# Shaping a nanobody against a Paracoccaceae succinate dehydrogenase

The target is a protein annotated as succinate dehydrogenase from Paracoccaceae, possibly a single domain of it. The site combines a helical surface with neighbouring loops.

Target sequence: MRALVSIVALTGLCACQMSAPLQQSAEEAARGQAKTVVNTVVESKMPGLNAAPVTDCIIDNASMNEVFTIAKAAVTGIDDSTVSTVMDIAKRPDTVTCIAKNKLGLN

Starting nanobody: QVQLVESGGGLVQAGGSLRLSCTASGRLFPSHLVAWFRQAPGKERDRVSAILVGGPLTWYHDSVKGRFTISRDNAKNTVYLQMNSLKPEDTAVYYCAAIDILFALDPSEYYYWGQGTQVTVSS

Co-folded model of the target and the binder:
Amino acid sequence: MRALVSIVALTGLCACQMSAPLQQSAEEAARGQAKTVVNTVVESKMPGLNAAPVTDCIIDNASMNEVFTIAKAAVTGIDDSTVSTVMDIAKRPDTVTCIAKNKLGLN
Amino acid sequence: QVQLVESGGGLVQAGGSLRLSCTASGRLFPSHLVAWFRQAPGKERDRVSAILVGGPLTWYHDSVKGRFTISRDNAKNTVYLQMNSLKPEDTAVYYCAAIDILFALDPSEYYYWGQGTQVTVSS
């Protein structure tokens, strides 16, 4: 009984490891590109602000589909739909709370 | 455009209490931060406390922690500053101010300002 459980556990771990690293690498790359785009949008809308603290809150509260859409604008160029998408995410209650809590010192 | 009106200032003895009110005439959004500032004669204007309209998140200057409490009543479009254990050093004009944190986090941090209310704490 214990030997059969060990064999099943090893098989499951191998499958999870192979699929998870590929998806995580794509998501990490997309988050990096989206961060660059969001920094640019925040700087244009909030001039003089240190954009990095606000950007992290926006990315952290974006869906993965939104992250990929924003990341594409690093290649295709930032347009009005990119700005609208970023600002829609920024207005979310969780994003606003993130900014207030982690970047403005509210608790 | 938001217009702010402060009330509740006055003269009080040291150790006493006052409650300031800040009522907004325009709509406040969840992304608005409402803050109390104070300015004593010959001094710079200092932020005393702040509250996020969209949540219970607050900030206090160290000189007022444990003595002052900021709160909000969103149905009345009003932010309160409860000031307890008042000291002569708390004597100042108190201003209510608001900023939308999504649009004006520039170092200039242009708040929409009220006219101010005088608080005088006698010894």

Residues are numbered sequentially along each chain, not by an antibody scheme. Every structure and effect on binding here comes from computation, not experiment. Each variant is built on and compared with the baseline, the best design so far.

## Variant 1

Problem: Do P30M, L102V and L105V leave binding unchanged?

Solution: No, predicted binding goes down. In the binder's CDR3, Leu102 packs against target Met46, Ala90 and Lys91, and Leu105 against target Leu49 and Leu104. The shorter valines only graze the target, and the binder shifts. Its position 30 remains marginal.

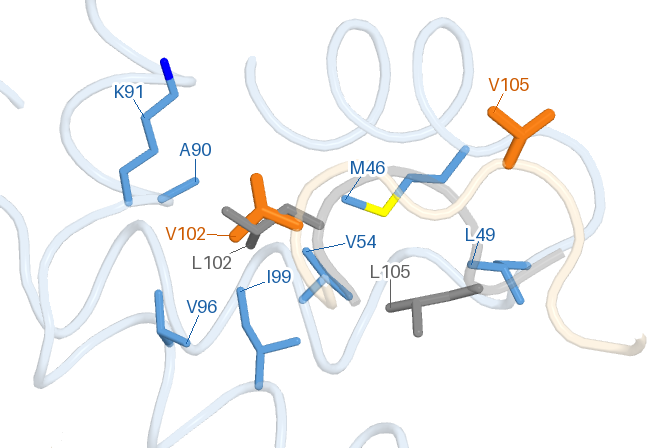
L102V and L105V near target Met46, Leu49, Ala90 and Lys91, with old side chains gray, new ones orange and the target blue. Each close-up shows one of several predicted models, with close polar atoms joined by dashes; a bond that most other predictions lack is treated as absent in the text.

## Variant 2

Problem: May I ask whether L33F, I51Y and P107L loosen the hold?

Solution: Yes, the predicted hold is far weaker, with no reliable pose. Binder Leu33 in CDR1 and, faintly, Ile51 in CDR2 meet target Leu106; aromatic rings may crowd this spot. Binder Pro107 has no steady contact to lose.

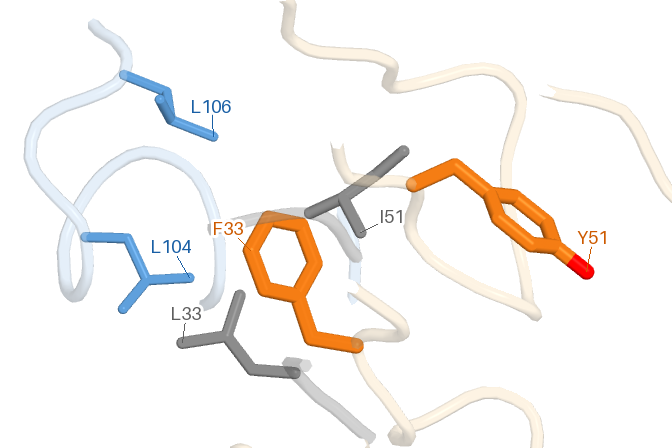
L33F and I51Y beside target Leu104 and Leu106.

## Variant 3

Problem: Given L57N, L102I and D106S, would the binder hold more firmly?

Solution: No, much less firmly, the prediction says, and placement becomes uncertain. In CDR2, binder Leu57 lies against target Thr97, Lys101, Leu106 and Asn107. Polar asparagine may replace that packing poorly, though the CDR3 mutations could also contribute.

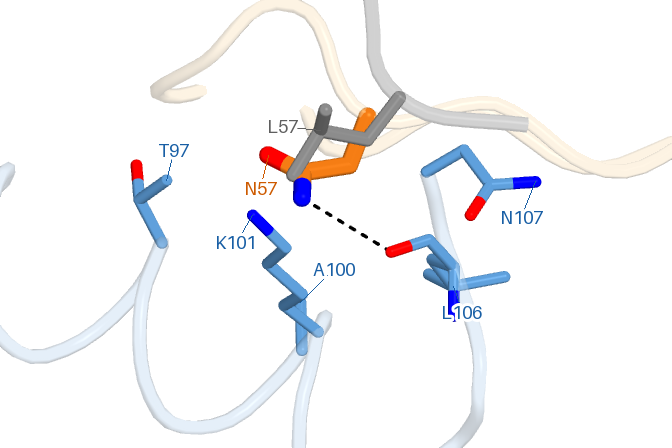
L57N among target Thr97, Lys101, Leu106 and Asn107.

## Variant 4

Problem: Does the P30V, L57T, T58A variant show enhanced affinity?

Solution: No, predicted affinity is greatly diminished, and no dependable pose emerges. Binder Leu57 again becomes smaller and more polar. Binder Thr58 bonds to target Asn107 through its backbone, which alanine could also do, so position 57 is the likelier suspect.

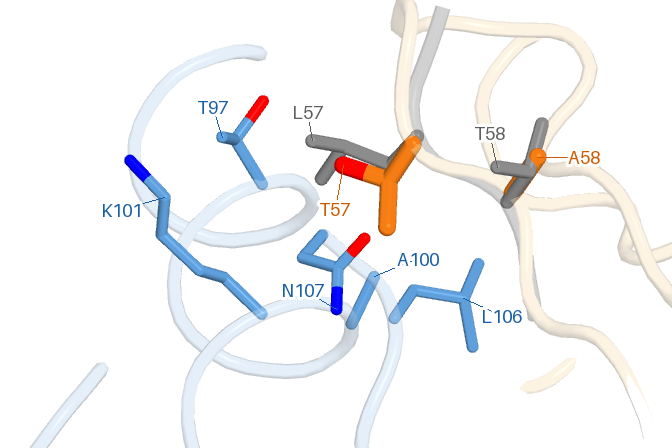
L57T and T58A, overlaid on the earlier pose, near target Thr97, Lys101 and Asn107.

## Variant 5

Problem: True or false: L33I, I101V, A104G and L105G together outperform the baseline.

Solution: True, by a wide predicted margin, making this the new baseline. The binder shifts: its Ile33 trades target Leu106 for Ala100, Lys103 and Leu104, while its Val101 covers target Ile99 and Ala100. Binder Ala50 gains target Leu104, and the contacts with target Asn107 vanish.

The glycines only brush the target loop around Pro47, giving up binder Leu105's packing. Slimming CDR3 may let the binder settle better against the helix, but no mutation is tested alone.

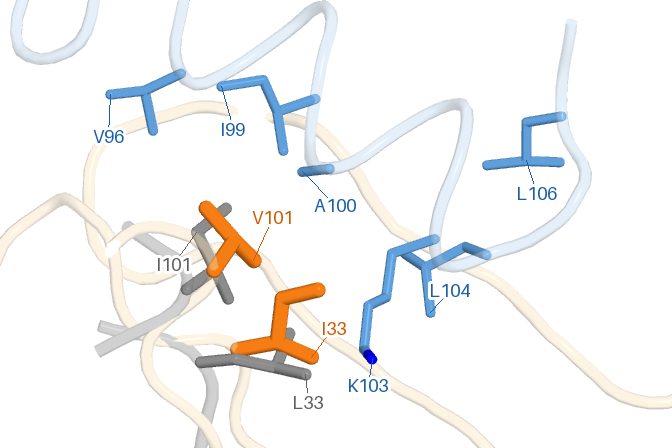
I101V and L33I against target Ile99, Ala100, Lys103 and Leu104.

## Variant 6

Problem: Do V101S, G104N, P107V and S108Q leave binding unchanged?

Solution: No, computed binding falls steeply. Binder Ser101 swaps valine's nonpolar packing for a backbone hydrogen bond to target Lys103, apparently a poor trade. Binder Asn104 touches only lightly, and positions 107 and 108 stay uninvolved. The pose slips, restoring the starting contacts with target Asn107.

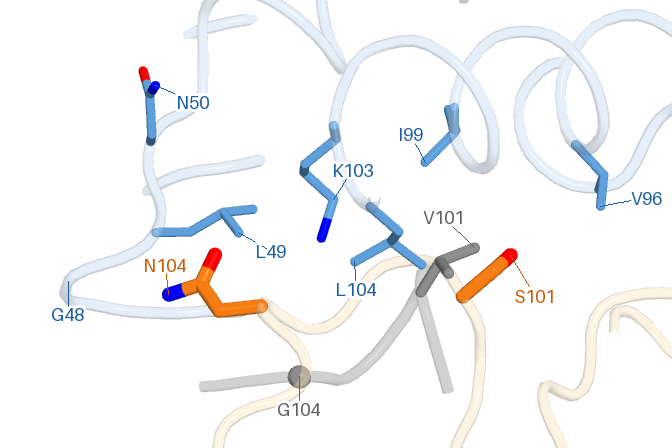
V101S and G104N near target Gly48, Leu49, Ile99 and Lys103.

## Variant 7

Problem: Might L102F, F103S and S108N reduce the hold?

Solution: No, the modelled hold becomes firmer, and all three carry forward. Binder Phe102 keeps target Ala90 and Lys91 and exchanges Val96 for Met46 and Ile99; its ring plausibly fills this largely nonpolar patch better. Binder position 103 leaves target Met87, and its backbone bonds to target Lys103. Binder Gly105 gains a backbone bond with target Gly48, while Asn108 makes no steady contact.

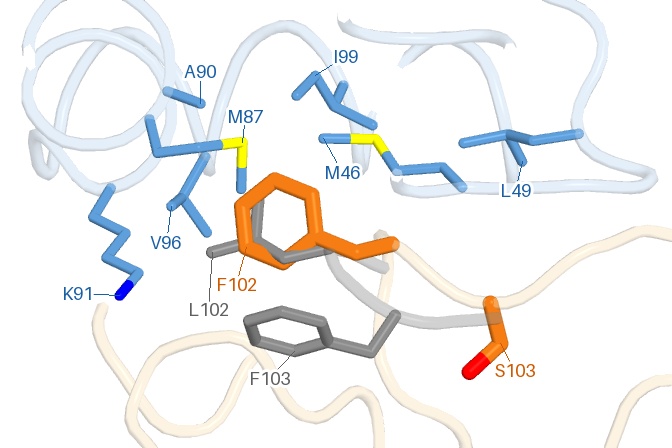
L102F and F103S near target Met46, Met87, Ala90, Lys91 and Ile99.

## Variant 8

Problem: With S31Y, S103Y and G104S, would the binder grip more firmly?

Solution: No, less firmly, as computed. Binder Tyr31 packs more fully on target Val96, and Tyr103 keeps the backbone bond. Binder Ser104 meets target Gly48 and Leu49, but binder Gly105 loses its bond to Gly48. Added contacts need not repay a disturbed loop.

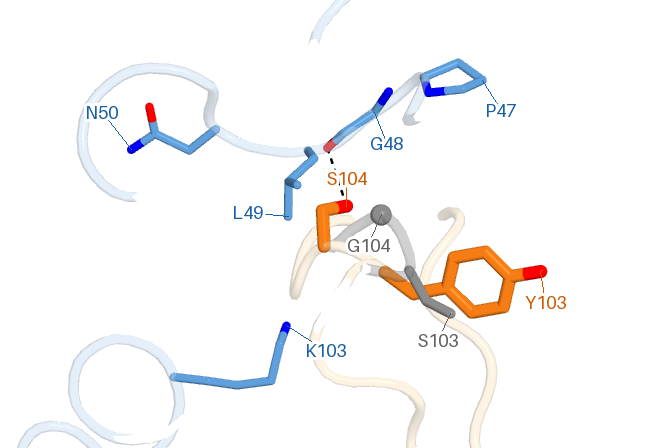
G104S and S103Y near target Gly48, Leu49 and Lys103.

## Variant 9

Problem: Does the G55S, S103T variant have enhanced affinity?

Solution: No, predicted affinity is comparable, so the baseline stays. Binder Ser55 skims target Thr97, and binder Trp59 picks up target Leu104. Threonine, small and polar like serine, preserves the binder's backbone bond to target Lys103.

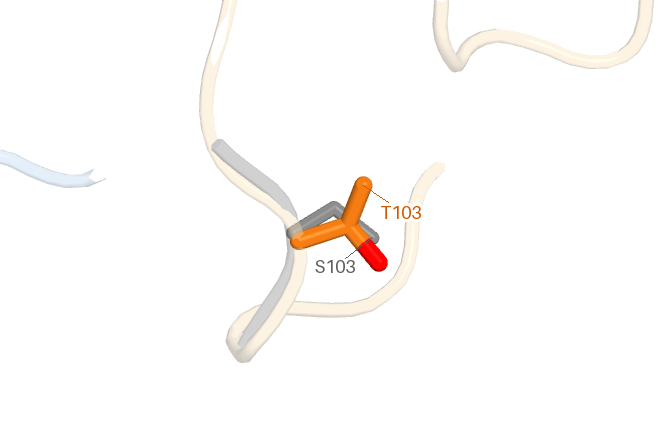
S103T, with no target residue near enough to draw.

## Variant 10

Problem: True or false: the S31E, L52Q, S103N variant outperforms the baseline.

Solution: False, it is predicted to underperform. Binder Gln52 hydrogen-bonds to target Thr97 but abandons leucine's packing on target Val96 and Ala100, probably the costlier change. Binder Glu31 leans on target Val96, and binder Asn103 retains its backbone bond.

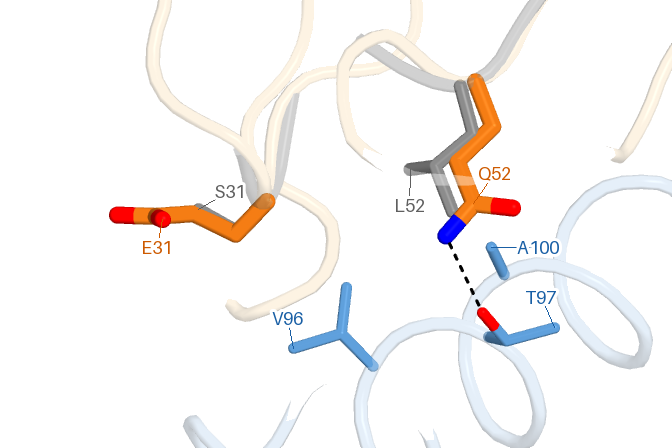
L52Q and S31E beside target Val96, Thr97 and Ala100.

## Variant 11

Problem: Do I99E and P107A leave binding unchanged?

Solution: Yes, about unchanged in the prediction, and neither is kept. Binder Glu99 turns a faint contact with target Lys103 into a salt bridge, while Ala107 stays uninvolved. The framework's Arg47 loses its hydrogen bond to the backbone of target Leu104, perhaps cancelling the gain.

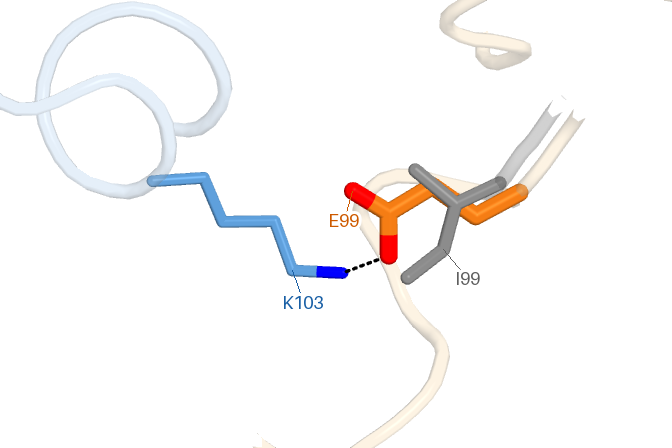
I99E beside target Lys103.

## Variant 12

Problem: Could V53W and Y111D weaken the hold?

Solution: No, the predicted hold is firmer, and this becomes the baseline. Neither binder position, in CDR2 or CDR3, touches the target steadily before or after. Binder Trp59 gains target Leu104, but that also happens in variant 9 without benefit. The contacts leave this result unexplained.

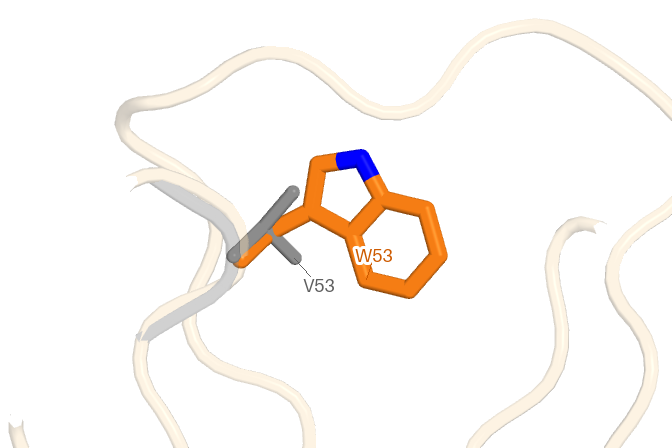
V53W, with no target residue within drawing range.

## Variant 13

Problem: Carrying L52M, W59I, F102L and G105Q, would the binder hold more firmly?

Solution: No, far less firmly in the model. Binder Met52 loses target Ala100, Ile59 loses target Leu106, and Leu102 keeps only target Lys91. Binder Gln105 bonds to target Lys103 instead of Gly48. Removing two aromatic rings probably thins the packing too much.

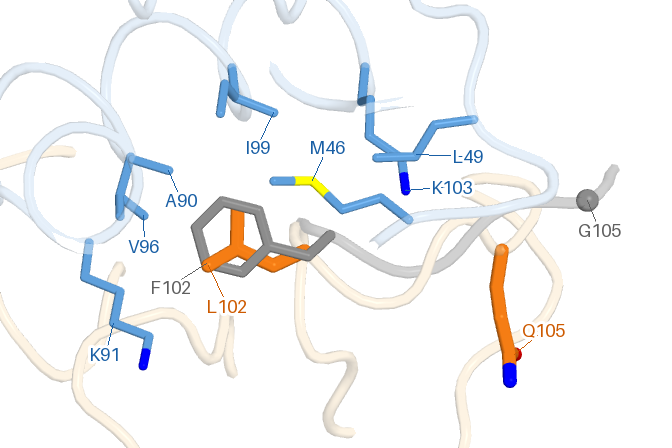
F102L and G105Q near target Met46, Lys91, Ile99 and Lys103.

## Variant 14

Problem: Does the L57T, V101L, S103F, G104R variant show enhanced affinity?

Solution: No, computed affinity drops sharply. Binder Leu101 extends its packing to target Lys103, but Thr57 makes only glancing contacts where leucine covers target Ala100, Lys101 and Leu106. Binder Phe103 loses the backbone bond, and Arg104 finds no steady partner.

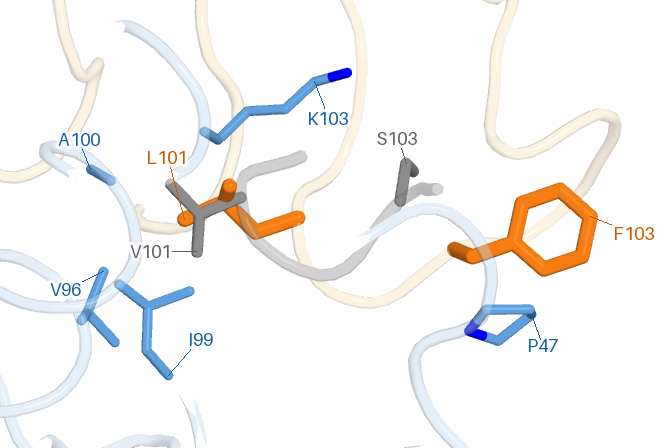
V101L and S103F near target Pro47, Ile99, Ala100 and Lys103.

## Variant 15

Problem: True or false: L52I, L57F, W59G and S103P together beat the baseline.

Solution: False, they fall far short in the prediction, with no trustworthy pose. Three CDR2 side chains that cover the target from Val96 to Leu106 change shape or disappear. Proline also removes the backbone NH at binder position 103. Any of these could matter.

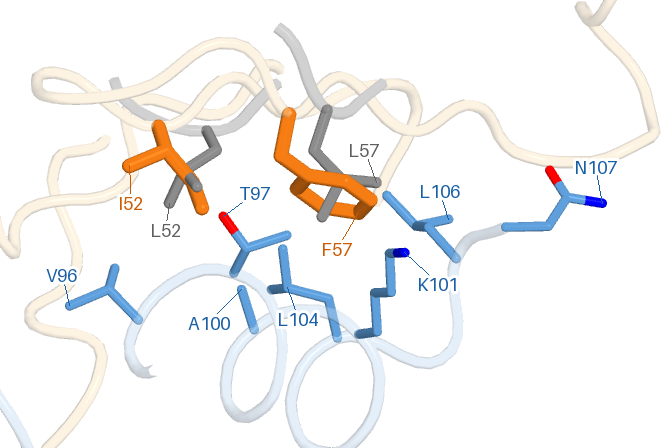
L57F and L52I near target Val96, Ala100, Lys101 and Leu106.

## Variant 16

Problem: Do I99V, V101I, F102D and S103D leave binding unchanged?

Solution: No, predicted binding plunges. Binder Val99 and Ile101 preserve their packing, but Asp102 merely grazes target Met46 and Asp103 loses its bond to target Lys103. A carboxylate seems ill suited to the patch phenylalanine fills.

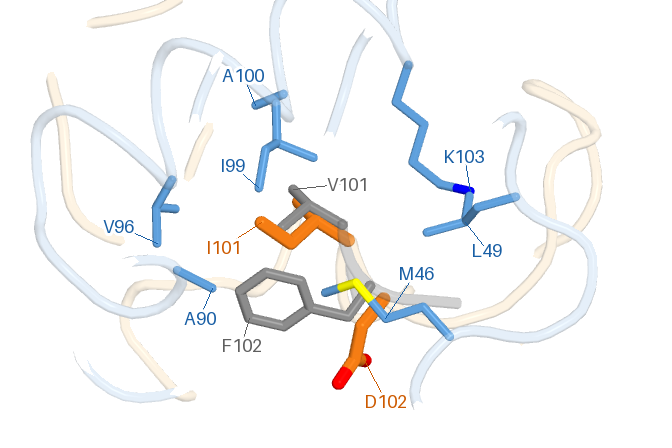
V101I and F102D near target Met46, Ala90, Ile99 and Ala100.

## Variant 17

Problem: May I ask whether D100Q and S103T reduce the hold?

Solution: No, the modelled hold is about the same, and the baseline stands. Binder position 100 only brushes target Lys103, charged or not. Binder Thr103 again keeps the backbone bond.

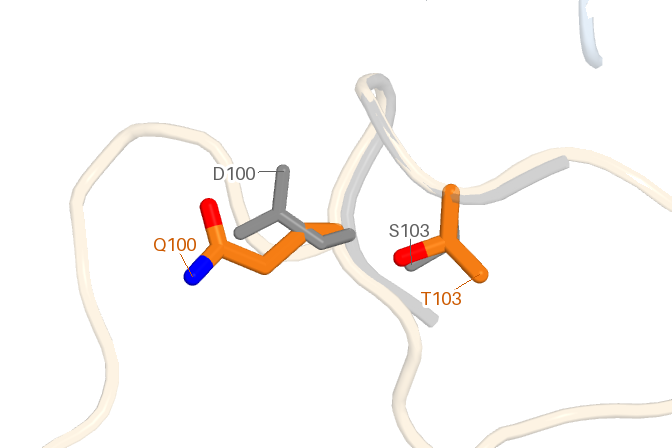
S103T and D100Q, with no target residue close enough to show.

## Variant 18

Problem: With A50K, D100E, G104K and G105P, would the binder hold more firmly?

Solution: No, it is expected to hold much less firmly. Binder Lys50 bonds to the backbone of target Leu104 and Leu106, Glu100 bonds to target Lys103, and Lys104 rests on target Gly48. Yet binder Pro105 trades the Gly48 bond for packing on target Leu106, and binder Arg47 loses target Leu104. The larger residues may disrupt a close fit.

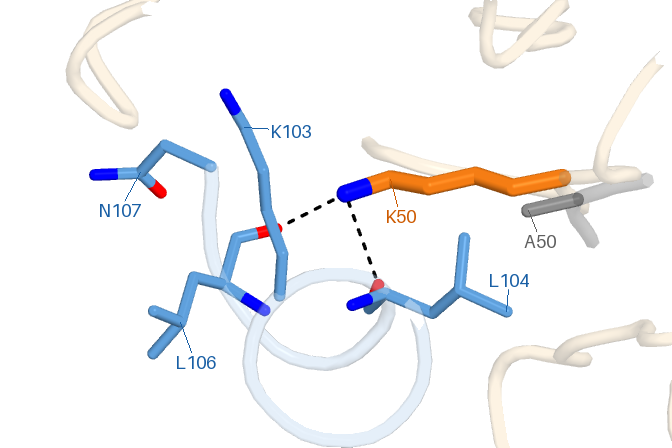
A50K near target Lys103, Leu104 and Leu106.

## Variant 19

Problem: Does the V101F, F102W, S103R, Y110V variant show enhanced affinity?

Solution: No, predicted affinity is far lower, and the binder cannot be placed reliably. Three adjacent CDR3 residues grow, possibly overfilling the space around target Met46, Ile99 and Ala100. Binder Tyr110, which skims target Leu104, also changes.

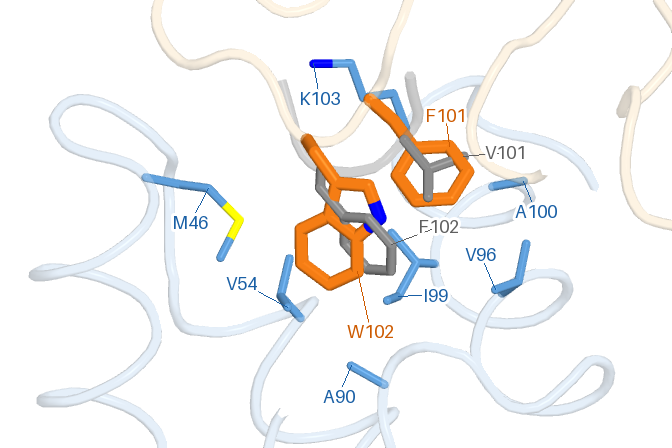
F102W and V101F near target Met46, Ala90, Ile99 and Ala100.

## What the target wants

Variant 12 is the best overall, with a confidently modelled interface and far better predicted binding than the start. It carries L33I, V53W, I101V, L102F, F103S, A104G, L105G, S108N and Y111D.

Final nanobody: QVQLVESGGGLVQAGGSLRLSCTASGRLFPSHIVAWFRQAPGKERDRVSAILWGGPLTWYHDSVKGRFTISRDNAKNTVYLQMNSLKPEDTAVYYCAAIDVFSGGDPNEYDYWGQGTQVTVSS

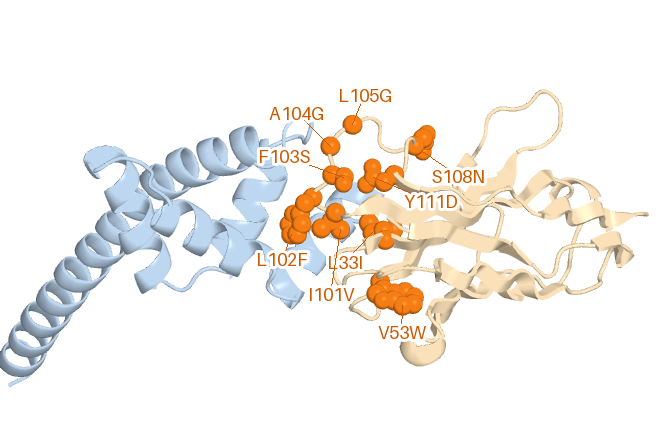
The final complex, target pale blue and binder pale orange, with side chains that differ from the start as orange spheres.

Mutations always come in groups, so single-position lessons are inferences. The predictions favor nonpolar coverage of the target's surface from Val96 to Leu106 by binder Ile33, Ala50, Leu52, Leu57, Trp59, Ile99 and Val101, with Arg47 bonding to target Leu104's backbone. At binder position 102 they favor phenylalanine, spanning target Met46, Ala90, Lys91 and Ile99.

Next along CDR3, they favor small residues: serine or threonine at 103, whose backbone bonds to target Lys103, then glycines at 104 and 105 beside target Gly48. They disfavor polar replacements at binder positions 52, 57, 101 and 102, bulk at 103 to 105, and new hydrogen bonds bought at the cost of packing.